The target is a YbjN domain-containing protein from Streptomyces.

Target sequence: MAETAPRPPASAELEAALRSLDVADPAPRERWEGDAWVADWDGDVRGHDVYVLVMGARNHPGSARLMLDEFTFEDVRTEDVAELVRKAFTGDARVTRRRALLSRQLVLDVRAGSHTYSASVSGDSVDDLSTWARPLATP

Starting nanobody, numbered sequentially along its chain: QLQLVESGGGLVQAGGSLRLSCTASGSASVMGWFRQGPGKEREFVAVIMVRFGNTYYVDSVKGRFTISRDNAKNTLYLQMNSLKSEDTAVYYCAAIPKRGDPGWYWGKGTRVTVSS

All structures and binding outcomes here are computed predictions, untested by experiment.

The first mutant is Val47→Trp + Thr55→Leu + Pro102→Glu + Trp104→Pro. In the starting nanobody, which serves as the reference, Val47 and Thr55 graze the target's Met55 and Met67 respectively, Pro102 rests on its Arg29, and Trp104 on its Glu33 and Val38. The mutant ranks worse. Trp47 covers target Leu53, Met55 and Met67, but positions 102 and 104 trade their partners for target Arg31, and binder Val30 and Met49 lose Leu53. The losses may outweigh the new packing.

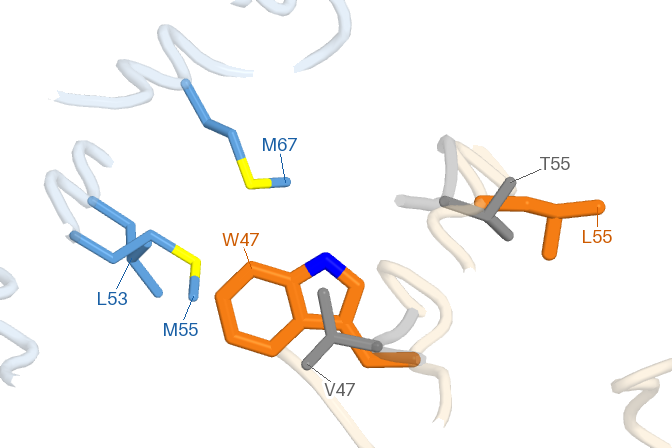
Val47→Trp + Thr55→Leu near target Leu53, Met55 and Met67, with old side chains gray, new ones orange and target residues blue. Here and below, any dashes link polar atoms that lie close in one sampled model; only those that persist from model to model count as bonds in the text.

Phe52→Tyr adds a hydroxyl to a ring that lies against target Asp69 and Glu70. Predicted binding is essentially unchanged, and the reference stays. Tyrosine keeps both contacts and reaches target Ser130, while binder Val47 picks up target Met67. The site seems to accept either ring.

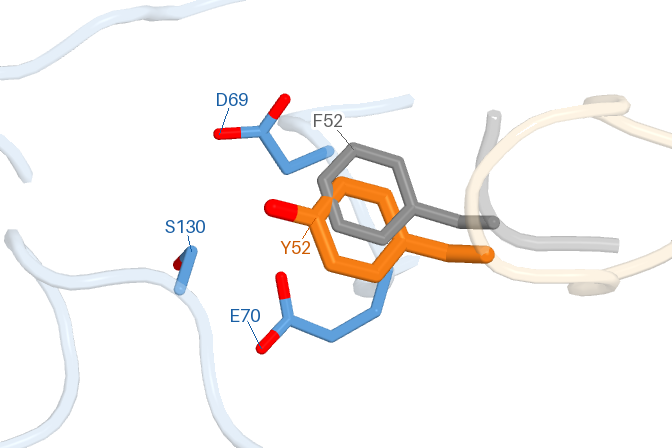
Phe52→Tyr beside target Asp69, Glu70 and Ser130.

Trp104→Phe shrinks the aromatic side chain that touches target Glu33 and Val38. This mutant is predicted to bind better and becomes the reference. Phe104 retains only Val38. A smaller ring may sit more comfortably here, though the contacts alone do not explain the gain.

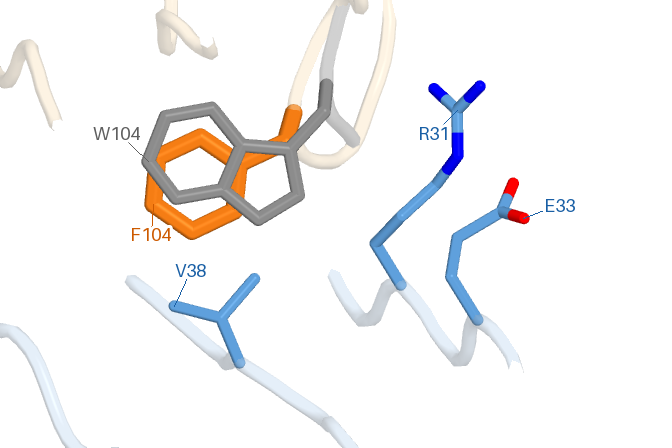
Trp104→Phe with target Arg31, Glu33 and Val38.

Next comes Tyr56→Glu + Pro97→Trp. Tyr56 hydrogen-bonds to target Arg65 and touches Thr72 and Glu74 alongside it, while the backbone of Pro97 bonds to target Arg29. Predicted affinity is much lower. Glu56 and binder Asp59 form salt bridges with Arg65, but Glu56 also sits near the negative Glu74, and Trp97 finds no lasting partner. Charge repulsion and lost backbone bonds to Arg29 could both contribute.

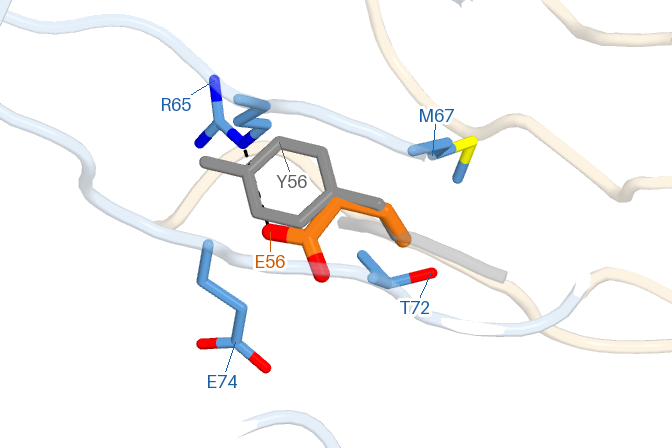
Tyr56→Glu among target Arg65, Met67, Thr72 and Glu74.

Phe52→Arg puts a positive charge in place of the ring on target Asp69 and Glu70. It ranks far lower. Arg52 hydrogen-bonds to target Ser130 and the backbone of Asp128, yet forms no salt bridge, and binder Asn54 loses its bond to target Thr72. Although acidic, this patch appears to prefer a flat ring to an opposite charge.

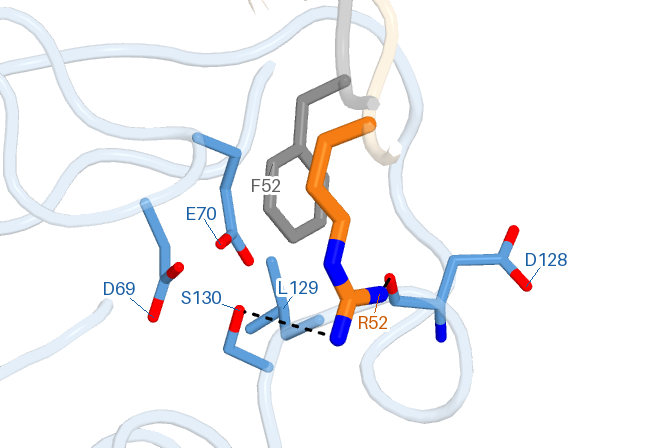
Phe52→Arg near target Asp69, Glu70, Asp128 and Ser130.

Phe52→Asn offers the same target pair, Asp69 and Glu70, a small neutral amide. Predicted binding is sharply reduced. The nanobody cannot be placed reliably on the target, so no new contacts can be read. Asparagine probably lacks the surface to stand in for the ring.

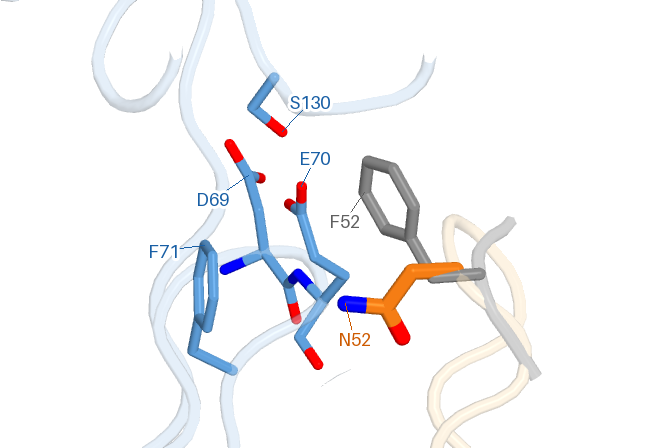
Phe52→Asn laid onto the reference pose, near target Asp69, Glu70, Phe71 and Ser130.

In Arg99→Gly + Gly103→Tyr, the outgoing arginine forms a salt bridge with target Asp42, and the outgoing glycine brushes target Arg29 and Arg31. The pair ranks worse. Gly99 only skims Arg29, and Tyr103 only skims Arg31, so the salt bridge seems to be given up for little in return.

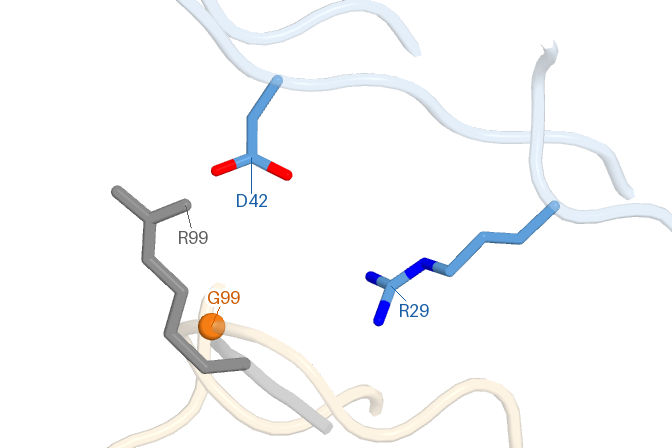
Arg99→Gly with target Arg29 and Asp42.

Met49→Gln + Phe52→Lys + Arg99→Tyr + Phe104→Gln spans the interface. Met49 touches the target's Tyr51, Leu53 and Met67, Phe52 its Asp69 and Glu70, Arg99 its Asp42, and Phe104 its Val38. This mutant is predicted to bind far worse, and its placement is uncertain. Making several hydrophobic side chains polar may remove too much packing, but no single mutation can be blamed.

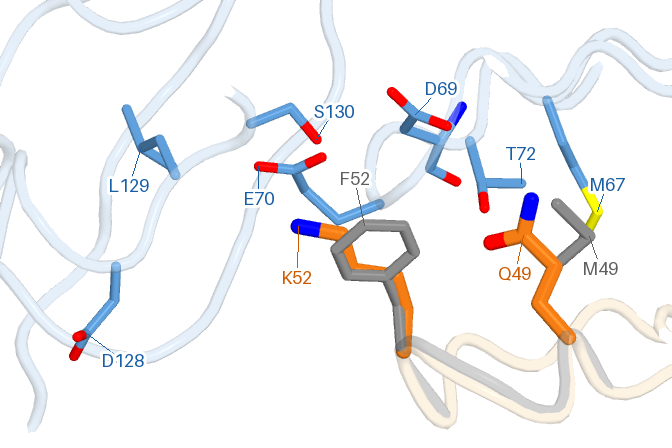
Phe52→Lys + Met49→Gln laid onto the reference pose, near target Met67, Asp69, Glu70 and Thr72.

Asn54→Val changes a residue that hydrogen-bonds to target Thr72 and to the backbone of target Asp69 and Glu70. The mutant ranks far worse, and no dependable binding pose emerges. Valine is similar in size, but its side chain cannot form hydrogen bonds, which suggests that the amide anchors this part of the interface.

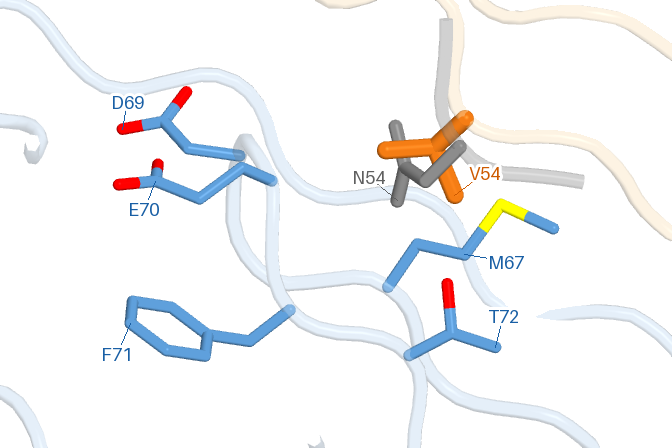
Asn54→Val beside target Asp69, Glu70 and Thr72.

Val47→Phe + Phe52→Tyr + Asp101→Lys + Phe104→Tyr follows. Val47 meets target Met55 and Met67, the backbone of Asp101 bonds to target Arg29, and the two rings rest on target Asp69 and Glu70 and on Val38, respectively. Predicted affinity is lower. These contacts all survive, with Tyr52 adding target Ser130 and Tyr104 target Arg31. However, binder Met49 loses target Leu53 and binder Ile96 loses target Asp40, so the larger side chains may unsettle their neighbors.

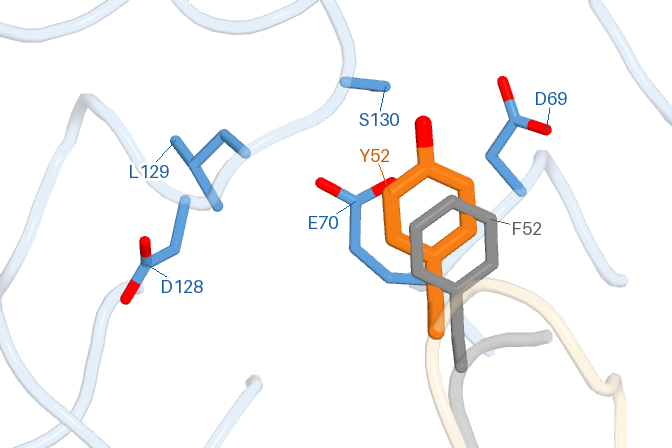
Phe52→Tyr near target Asp69, Glu70, Asp128 and Ser130.

Ser29→Gly + Val30→Ile + Gly103→Glu + Tyr105→Thr alters two residues on target Tyr51, of which Val30 also reaches target Leu53. Gly103 lightly touches target Arg29 and Arg31, and Tyr105 has no regular partner. The combination ranks much lower. Gly29 lets go of Tyr51, Ile30 loses Leu53, and Glu103 and Thr105 gain nothing. Several contacts disappear elsewhere too, perhaps because the nanobody sits differently.

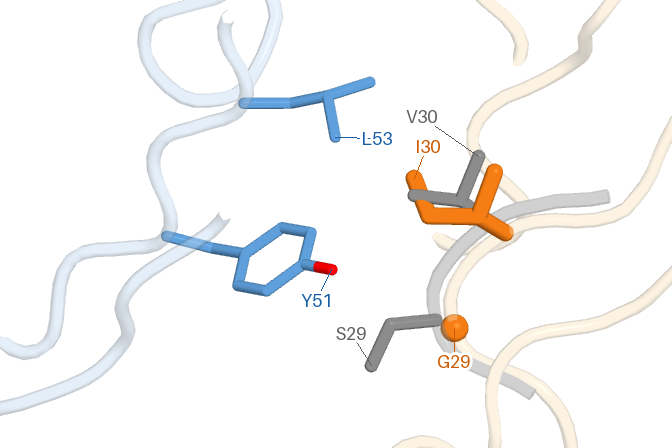
Val30→Ile + Ser29→Gly with target Tyr51 and Leu53.

Gly103→Tyr + Phe104→Trp enlarges adjacent residues, one grazing target Arg29 and Arg31 and the other lying on target Val38. Predicted binding is reduced. Trp104 touches Arg31 and Val38, Tyr103 hardly reaches Arg31, and binder Glu41 loses a hydrogen bond to the backbone of target Asp35. The result fits the earlier preference for phenylalanine over tryptophan, though Tyr103 may share the cost.

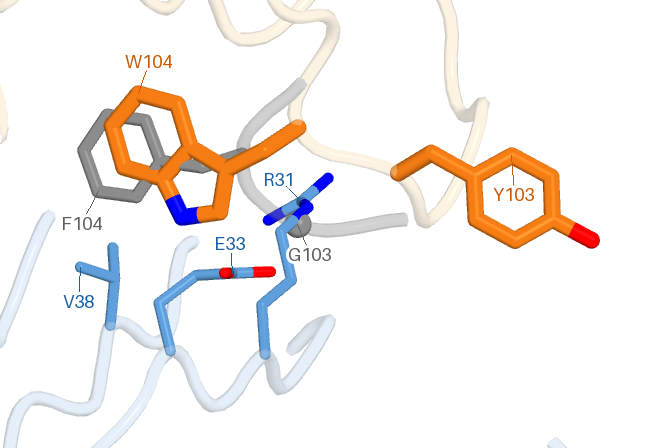
Phe104→Trp + Gly103→Tyr near target Arg31, Glu33 and Val38.

Asn54→Lys brings a long, positive side chain to the position bonded to target Asp69, Glu70 and Thr72. Predicted affinity is far lower, with no trustworthy pose. Asparagine bonds to the backbone of those two acidic residues, so a precise geometry probably matters more than their charge. That would account for both lysine and valine.

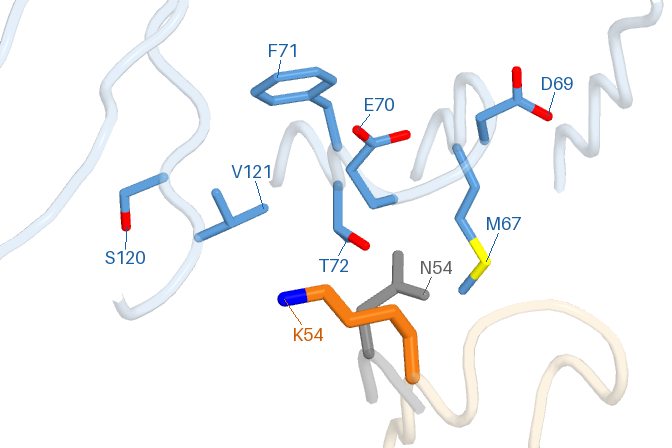
Asn54→Lys among target Met67, Asp69, Glu70 and Thr72.

Val30→Ala + Phe52→Tyr trims the residue on target Tyr51 and Leu53 and extends the ring on target Asp69 and Glu70. The mutant ranks far higher, and both mutations join Phe104 in the reference. Ala30 keeps only Tyr51, Tyr52 adds target Ser130, and binder Tyr56 gains target Met67. Tyr52 alone made little difference in the starting design, so the gain may come from relieved crowding at position 30 or from the pairing. Ala30 is not tested alone.

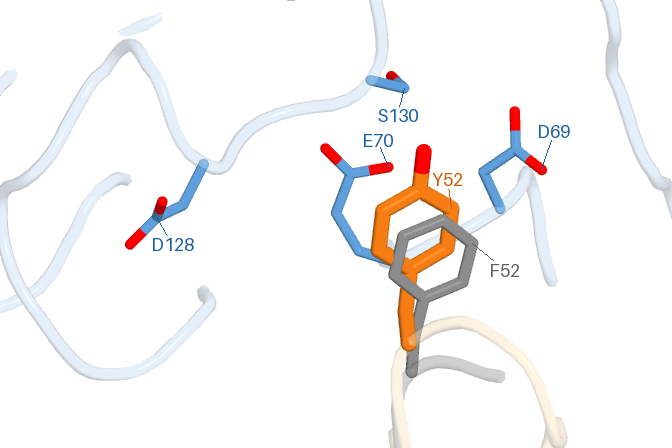
Phe52→Tyr with target Asp69, Glu70, Asp128 and Ser130.

Ile96→Val + Phe104→Leu makes two hydrophobic residues smaller. In the current reference, Ile96 contacts target Asp40 and Phe104 leans on target Arg31. This pair is predicted to bind worse. Leu104 still meets Arg31, but Val96 makes only glancing contact with target Arg29, Asp40 and Tyr51. Either the shorter reach or the missing ring could be responsible.

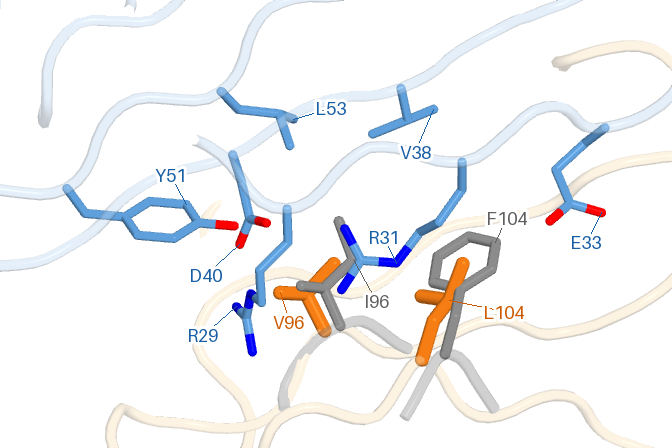
Ile96→Val + Phe104→Leu near target Arg29, Arg31, Asp40 and Tyr51.

Consider Ser29→Asn + Met49→Asn + Asp101→Ser + Gly103→Tyr. Ser29 touches the target's Tyr51, and Met49 its Tyr51, Leu53 and Met67, while the backbones of Asp101 and Gly103 bond to target Arg29 and Arg31 respectively. Predicted binding is improved, making this the reference. Asn29 keeps Tyr51 and hydrogen-bonds to target Asp42, Asn49 exchanges its packing for a bond to the backbone of target Asp69, and Ser101 only brushes Arg29.

Tyr103 now lies along target Arg29, Glu30, Arg31 and Asp40 and bonds to the target backbone at Arg29, Val38 and Asp40. The same tyrosine made little contact in two lower-ranking mutants, so the surrounding changes probably let it settle in. The credit belongs to the four mutations together.

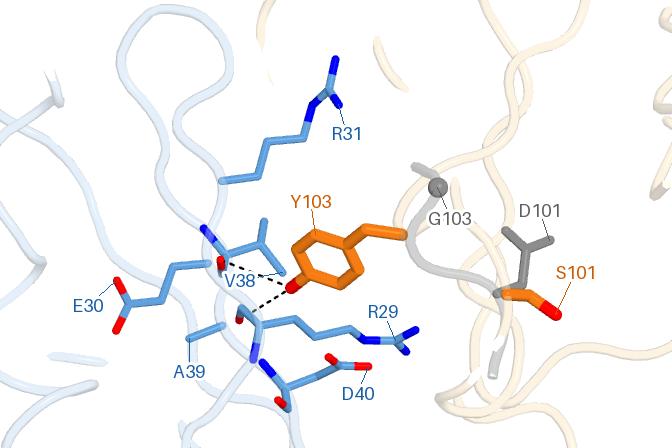
Gly103→Tyr + Asp101→Ser with target Arg29, Glu30, Arg31, Val38 and Asp40.

That mutant is the best design overall and ranks far better than the start. It carries Ser29→Asn + Val30→Ala + Met49→Asn + Phe52→Tyr + Asp101→Ser + Gly103→Tyr + Trp104→Phe.

Final sequence: QLQLVESGGGLVQAGGSLRLSCTASGSANAMGWFRQGPGKEREFVAVINVRYGNTYYVDSVKGRFTISRDNAKNTLYLQMNSLKSEDTAVYYCAAIPKRGSPYFYWGKGTRVTVSS

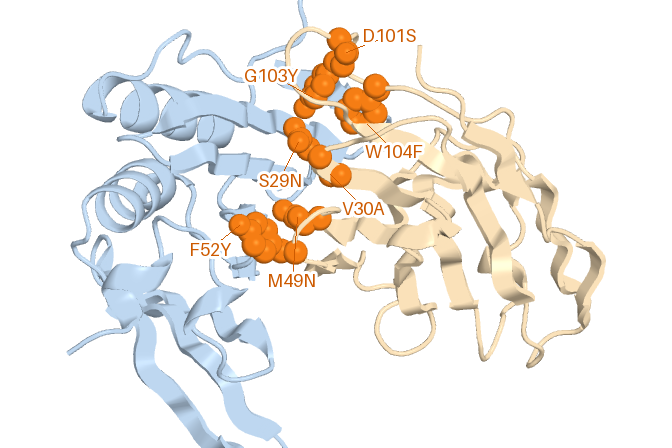
The final complex, with the target pale blue, the binder pale orange and side chains that differ from the start as orange spheres.

For this target, the predictions most clearly favor a binder that holds the target's Asp69 and Glu70 loop with phenylalanine or tyrosine at position 52 and asparagine at 54. They also prefer phenylalanine to tryptophan at 104, beside target Arg31 and Val38. Evidence from combined mutations is less direct, but supports a small residue at 30 against target Tyr51, hydrogen-bonding amides at 29 and 49, and keeping binder Tyr56, Ile96, Pro97 and Arg99. Tyrosine at 103 is favored in a setting where it can reach the target's backbone.

The predictions argue against placing positive charges at 52 or 54 simply because the target is acidic there, against removing the ring at 52 or the amide at 54, and, more tentatively, against an acid at 56 near target Glu74.